Biochemist: This site on dihydrofolate reductase sets a greasy patch among lysines and arginines. How does a minibinder cover the hydrocarbon while accommodating all that positive charge?

The target sequence: MLSLIAAVTDKGIIGNEGTLIWTIKKDLKHFREKTMGKKMIMGRTTFESFRKPLPGREHIVLTRDESYDVPEGVKLIHGMEEALEYSKLDEEVFVIGGGEIYRKLILHCSTLYITWVHNDFEGDTVFPIEMLDSFELVESIDDTDEESGMKLTFAEYRKKTRKN

The starting binder: QEEKEKREKIEKEADKLIDRFIKAIKENDEKEYKEVVKEMKKLASQIYSKDTVEDYFEDLDYAWKNKKASPYQYYQDLFKLFFF

Predicted starting complex, target first:
């Protein structure tokens, strides 16, 4: 099953050029707690934004570039067909970004973990907020990151049951 | 649960070391820099393999000696290292 995790401003900004434009301790800890021990699907830009592969988590890089080189232990995949094979696993697999990867995979996710960052950060990378119409909010916890003063909402969404 | 407590202890120590590191960078204090890096490597080795830690801090040292990054960029990188 695919789960998605993202930190998103109220206007849908997730970063600039595939890098985070904010560092919020509580959000990074939330990300780690959700993803630890799990498989993570990401784009090249997100993968390259890490200086080293994150400990205790399997990295799966989705790119069309068949010659892209990855460290030992990192998986390379090249298309949606390969990515969707992870949705069939009887385990939780995370979609962690960036913007293109979120857009491609969000409707294939059963669960979304969205941290709403209540700030007017500007950026050029957007989250597909319009696709939240396919999901139902099931949990919402407001918090404040004391060190940054940033106000956050940790939201959990479930995919709506289709009536076909 | 024991893993959560251990990680929280590492994070509290990391906060202190990151603050010391940023101060050393801003003051161009090579002696304090070397001392803090030594302590950071020791702490990071509780999360990452020895080879990963050595590679990471070798790259960080190269960037500092060649003035490739701002104090804020170091802060973000180190924050991600210990809190992701």
């Amino acid at each position: 099953m695919l789960s998605l995790i993202a930190a998103v401003t109220d206007k849908g900004i997730i970063g600039n050029e595939g890098t985070l434009i904010w560092t919020i301790k509580k959000d990074l800890k939330h990300f780690r707690e959700k993803t630890m021990g799990k498989k993570m699907i990401m784009g090249r830009t997100t993968f390259e934004s890490f200086r080293k592969p994150l400990p205790g988590r399997e990295h799966i890089v989705l790119t069309r570039d068949e010659s892209y080189d990855v460290p030992e232990g990192v998986k390379l995949i090249h298309g949606m067909e390969e990515a969707l094979e992870y949705s069939k696993l009887d385990e939780e697999v995370f979609v962690i970004g960036g913007g293109e990867i979120y857009r491609k995979l969000i409707l294939h996710c059963s669960t979304l973990y969205i941290t709403w960052v209540h700030n007017d950060f500007e950026g050029d990378t957007v989250f597909p907020i319009e696709m939240l119409d396919s999901f139902e909010l099931v949990e919402s916890i407001d918090d404040t990151d004391e060190e940054s003063g940033m106000k956050l909402t940790f939201a959990e969404y479930r995919k709506k049951t289709r009536k076909n | 649960q024991e893993e959560k407590e251990k990680r929280e202890k590492i994070e509290k120590e990391a906060d202190k070391l990151i603050d010391r590191f940023i101060k050393a960078i801003k003051e161009n204090d090579e002696k304090e820099y070397k001392e803090v890096v030594k302590e950071m490597k020791k702490l990071a080795s509780q999360i990452y393999s020895k080879d990963t830690v050595e590679d990471y801090f070798e790259d960080l040292d190269y960037a500092w000696k060649n003035k490739k990054a701002s104090p804020y960029q170091y802060y973000q990188d180190l924050f991600k290292l210990f809190f992701f």

Structural biologist: The patch comprises the target's L28, F31, F50 and L54, and its basic residues include K25, K29, R32, R51, K52 and R57. Every structure and binding effect here is computed, not measured. Substitutions are always in the binder, and each variant is compared with the reference, the best design so far.

Biochemist: What happens with E to D at position 11, F to L at position 83 and F to I at position 84?

Structural biologist: Predicted affinity is lower. Originally, E11 in helix 1 pairs with the target's R32, F83 in helix 4 rests on its K25 and L28, and the terminal F84 covers the greasy patch. The variant has no reliable docked structure, so the responsible substitution is unclear.

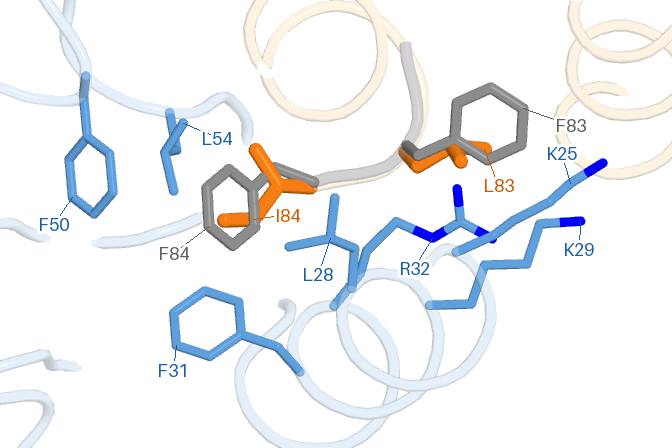
F to I at position 84 and F to L at position 83 near target L28, F31 and F50, with old side chains gray, new ones orange and target residues blue. Each close-up shows one of several predicted models, with close polar atoms joined by dashes; the description keeps to bonds found in a majority of the models.

Biochemist: And D to E at position 15, with E to N at position 54?

Structural biologist: Computed binding is essentially unchanged. Either acid at position 15, in helix 1, forms a salt bridge with the target's K25 while sitting near its like-charged E147. Position 54, in helix 3, makes no lasting contact either way.

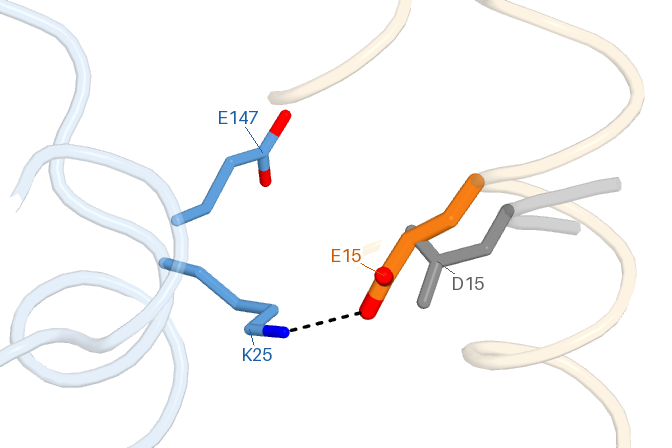
D to E at position 15, with target K25 and E147.

Biochemist: How about Y to R at position 48, D to S at position 59 and F to M at position 83?

Structural biologist: Predicted affinity stays about level. Loop residue 48 still leans on the target's P55, position 59 remains peripheral, and M83 adds K29 to the phenylalanine's contacts. The binder's D55 replaces D77 as the salt-bridge partner of target R51, while I47 leaves P55.

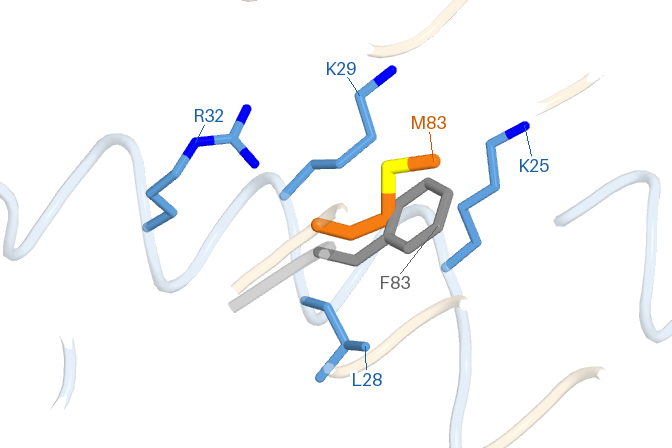
F to M at position 83, with target K25, L28, K29 and R32.

Biochemist: Suppose F to M at position 83 comes with D to N at position 55.

Structural biologist: Computed binding goes down sharply, and no dependable pose emerges. D55, in helix 3, only grazes the target's K52 beforehand. Since M83 was tolerated in other company, I suspect the loss of negative charge, though that is not isolated.

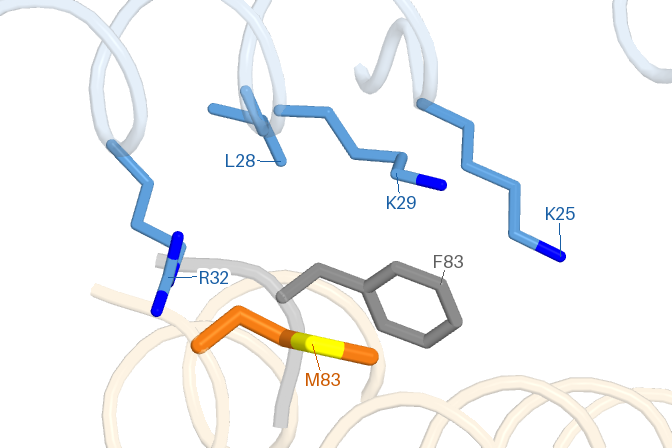
F to M at position 83, with target K25, L28, K29 and R32.

Biochemist: What of I to L at position 47, D to E at position 77 and F to Y at position 79?

Structural biologist: There is little change in predicted affinity. L47, in helix 2, loosens its contact with the target's P55, and E77 preserves the salt bridge to R51. Y79 gives up packing on target T23 but hydrogen-bonds to E147, so gains and losses may cancel.

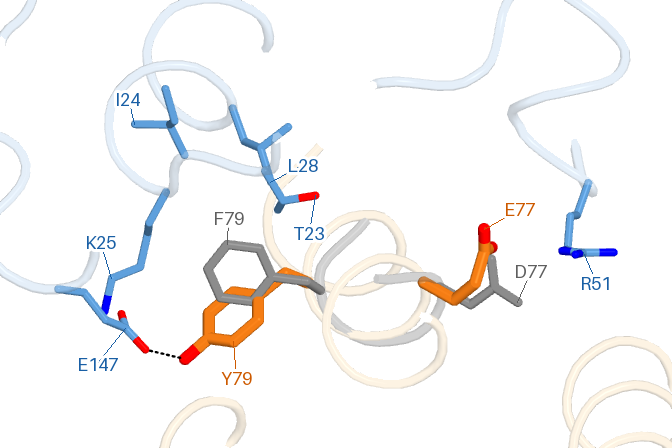
F to Y at position 79 and D to E at position 77, with target T23, K25, R51 and E147.

Biochemist: Take K to R at position 80, F to W at position 82 and F to M at position 84.

Structural biologist: Predicted affinity is higher, and this becomes the reference. R80 brushes the target's L20 as well as L28 and S49, and W82 turns a glancing contact with R32 into a backbone hydrogen bond. M84 keeps the whole greasy patch and the backbone hydrogen bond to target R57. Flexible methionine may fit more comfortably, but the three substitutions share the credit.

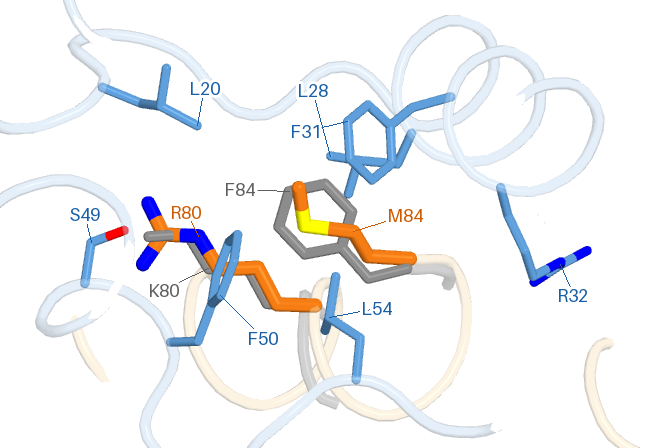
F to M at position 84 and K to R at position 80, with target L20, L28, F31, S49, F50 and L54.

Biochemist: Now L to D at position 60, with M to F at position 84?

Structural biologist: Computed binding falls a long way, leaving no trustworthy pose. The swap at position 84 restores a rigid ring where methionine covered the patch. L60 hardly reaches the target's R51, so an aspartate there might instead disturb helix 3 and the binder's own packing.

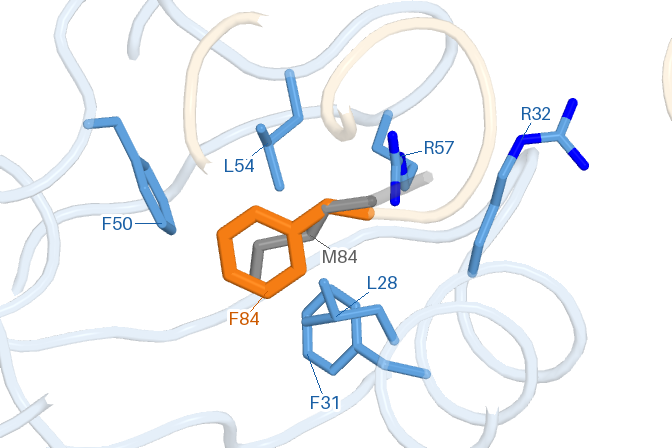
M to F at position 84, with target L28, F31, F50, L54 and R57.

Biochemist: What does E to T at position 11 do alone?

Structural biologist: Predicted affinity is much lower. In the reference, E11 forms salt bridges with the target's K29 and R32. The variant cannot be placed with confidence, but a short, neutral threonine presumably cannot replace that pairing.

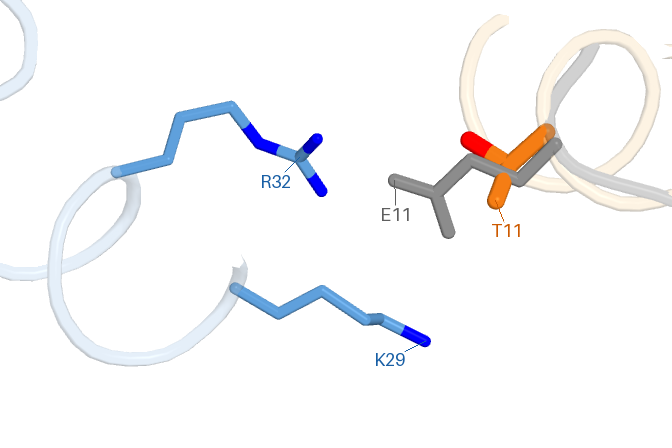
E to T at position 11, laid onto the earlier design's pose, with target K29 and R32.

Biochemist: And T to I at position 52, D to N at position 55 and M to L at position 84?

Structural biologist: Computed binding goes down. The binder's I52 loses threonine's contact with the target's K52, which N55 still only skims. L84 retains target F31, L54 and R57 but lets go of L28 and F50, suggesting that branched leucine spans the patch less well. Packing by the binder's Y56 on R51 and F79 on T23 also disappears.

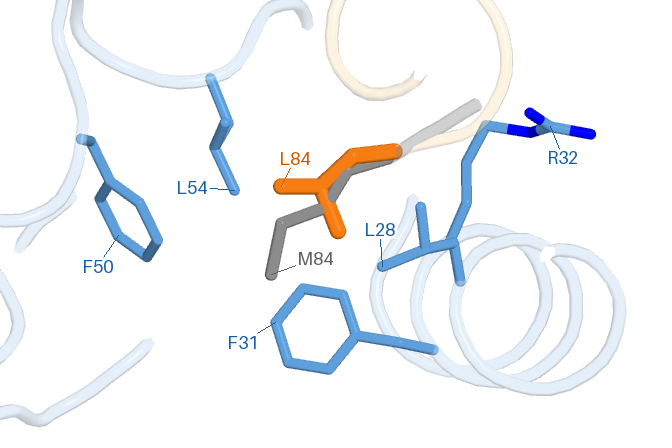
M to L at position 84, with target L28, F31, F50 and L54.

Biochemist: What about E to D at position 11 by itself?

Structural biologist: Computed binding goes up, giving a new reference. D11 keeps the salt bridges to the target's K29 and R32 and also packs against K29, although the binder's F83 loses its backbone hydrogen bond to R32. The shorter acid seems to fit more snugly here, so the earlier loss with D11 may reflect its companion substitutions.

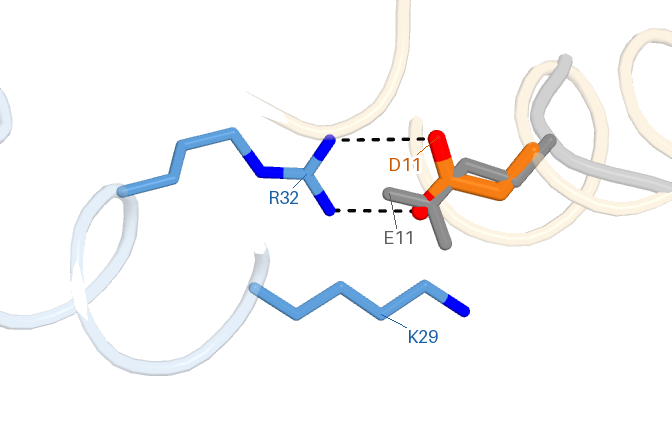
E to D at position 11, with target K29 and R32.

Biochemist: On that background, D to E at position 15?

Structural biologist: Predicted affinity is far lower. Yet E15 packs on the target's K25, pairs with both K25 and K29, and escapes the nearby E147. The binder's T52 does lose target K52, but the contacts do not explain so large a drop.

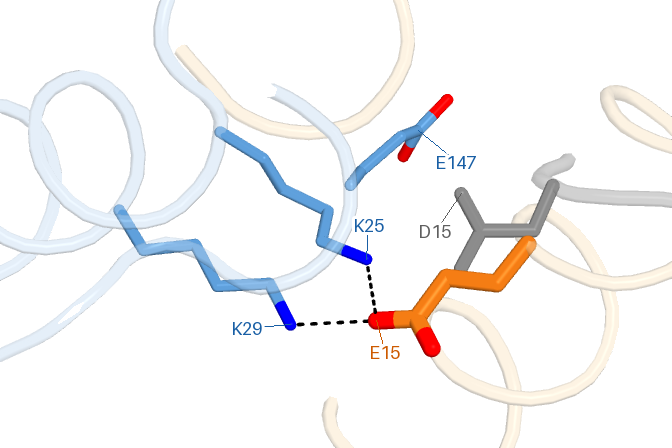
D to E at position 15, with target K25, K29 and E147.

Biochemist: Consider D to M at position 15 with F to M at position 79.

Structural biologist: Predicted affinity is higher, and both carry forward in the reference. M15 trades the salt bridge to the target's K25 for packing on E147, removing a possible repulsion. M79 keeps phenylalanine's contacts with target T23 and K25, while D11 stops packing on K29. Either methionine could account for the gain.

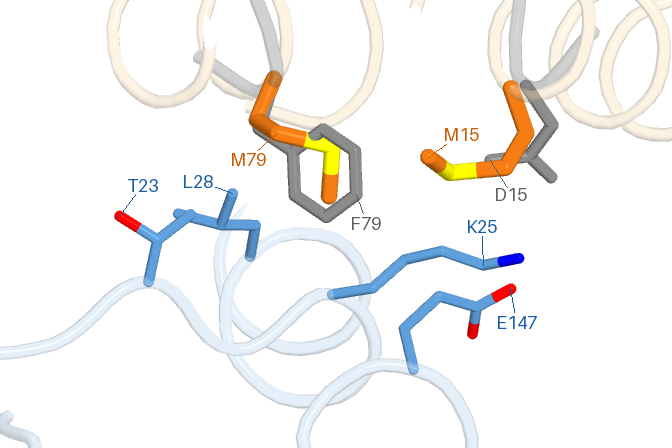
F to M at position 79 and D to M at position 15, with target T23, K25 and E147.

Biochemist: Then M to E at position 15, Y to Q at position 72 and Q to R at position 76?

Structural biologist: Computed binding goes up, so the reference takes all three. E15 leaves the target's E147 to pack on K25 and pair with K25 and K29, and D11 packs on K29 again. In helix 4, Q72 drops tyrosine's faint contacts, and R76 gives up hydrogen bonds to target L20 and T23. Since E15 made the same salt bridges in a much poorer variant, its value apparently depends on its surroundings.

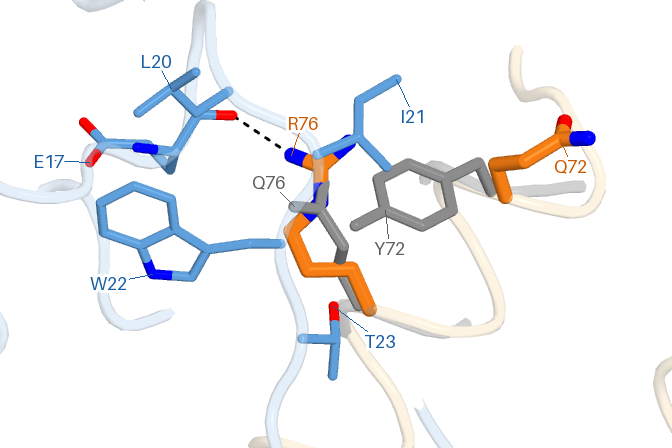
Q to R at position 76 and Y to Q at position 72, with target L20, I21, W22 and T23.

Biochemist: How do I to V at position 10, Y to F at position 56 and L to D at position 60 fare?

Structural biologist: Predicted affinity is markedly lower. Y56, in helix 3, packs on the target's R51 and K52; F56 loses K52 but gains a backbone hydrogen bond to R51, and F83 gains one to K29. Positions 10 and 60 have no stable target contact before or after, so the damage may lie within the binder's fold.

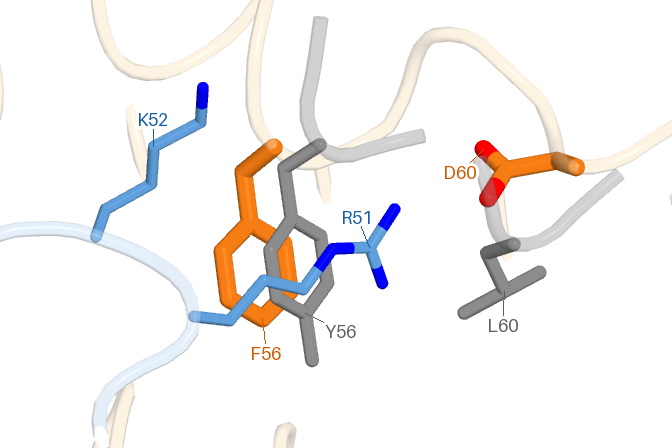
Y to F at position 56 and L to D at position 60, with target R51 and K52.

Biochemist: And M to I at position 79 alone?

Structural biologist: Computed binding goes down. I79 holds the target's T23 but loses K25, which methionine, phenylalanine and tyrosine all reach, so it is probably too short. Elsewhere, the binder's E15 loses its salt bridge to K29, Y56 leaves K52 and Y75 leaves T23.

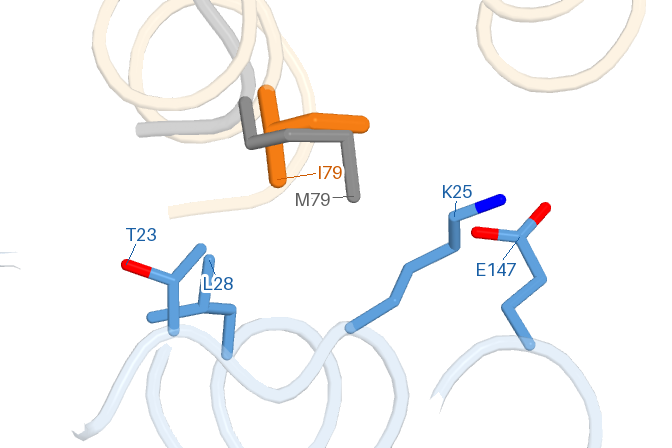
M to I at position 79, with target T23, K25, L28 and E147.

Biochemist: What if Y to F at position 56 and L to D at position 60 come with I10 left intact?

Structural biologist: Predicted affinity is lower, though less severely, hinting that V10 added harm. F56 keeps both target R51 and K52 and adds the backbone hydrogen bond, while D60 makes no steady contact. However, the binder's E15 and D77 lose their salt bridges to K29 and R51, and T52 slips off K52. Every variant with D60 scores worse, though it never appears alone.

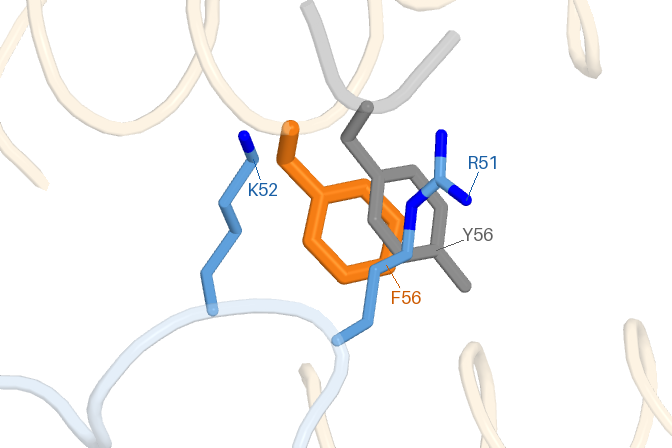
Y to F at position 56, with target R51 and K52.

Biochemist: What about Y to F at position 48, F to Y at position 83 and M to F at position 84?

Structural biologist: Computed binding goes down. Each new residue keeps its predecessor's partners: the target's P55 for position 48, K25, L28 and K29 for position 83, and the greasy patch for position 84. R76 gains packing on target T23, but D11 and E15 lose some of their hold on K25 and K29. Bulkier terminal residues may be displacing helix 1.

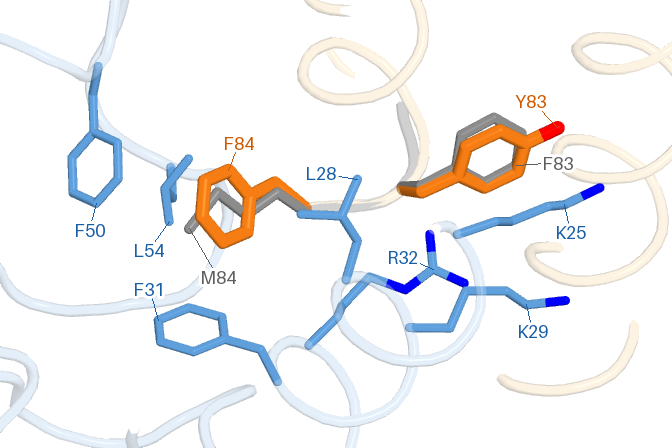
M to F at position 84 and F to Y at position 83, with target K25, L28, K29, F31, F50 and L54.

Biochemist: And R to Q at position 7, Y to F at position 75 and D to W at position 77?

Structural biologist: Predicted affinity holds roughly steady, so the reference stands. Q7 packs on the target's R32 without arginine's like charge. F75 keeps T23 but loses the hydrogen bond to E147, and W77 packs on R51 without a salt bridge. Relieved repulsion may offset those losses.

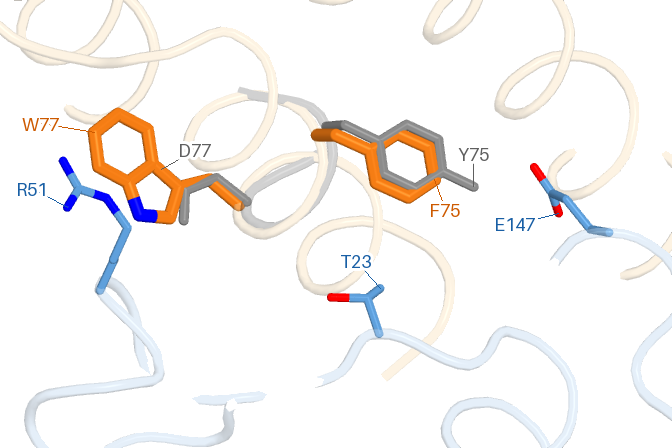
Y to F at position 75 and D to W at position 77, with target T23, R51 and E147.

Biochemist: Which design comes out best overall?

Structural biologist: The one carrying D11, E15, Q72, R76, M79, R80, W82 and M84. Its predicted affinity is far higher than the starting binder's, with a confidently modelled interface.

Its sequence: QEEKEKREKIDKEAEKLIDRFIKAIKENDEKEYKEVVKEMKKLASQIYSKDTVEDYFEDLDYAWKNKKASPQQYYRDLMRLWFM

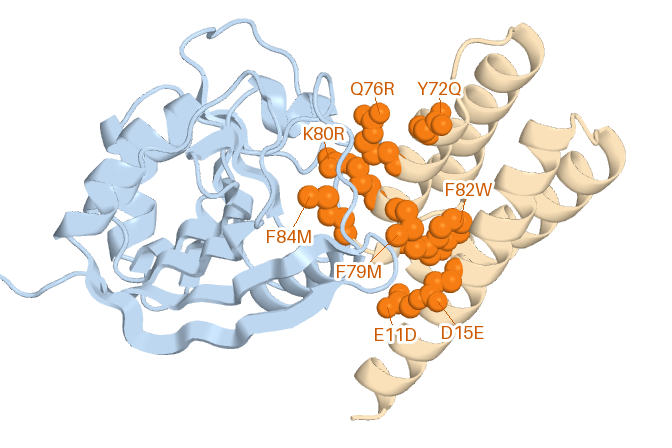
The whole final complex, with the target pale blue, the binder pale orange and side chains that differ from the start as orange spheres.

Biochemist: So what does this target want from a binder?

Structural biologist: The predictions favor a hydrophobic end framed by acids. Position 84, methionine in the best design, spans the target's L28, F31, F50 and L54 while hydrogen-bonding through the backbone to R57. Beside it, F83 lies across K25, L28 and K29, W82 bonds to R32, and R80 meets S49 and F50. Position 79 needs enough reach for both target T23 and K25. Position 11 wants an acid, preferably aspartate, facing K29 and R32, whereas glutamate at position 15 suits only some backgrounds. In helix 3, T52, D55 and Y56 hold the target's R51 and K52 edge, and positions 48 and 77 look more forgiving.

The clearest things to avoid are threonine at position 11 and isoleucine at position 79. The predictions also disfavor N55, D60, branched residues at position 84 and a return to F84, though these appear only in combinations.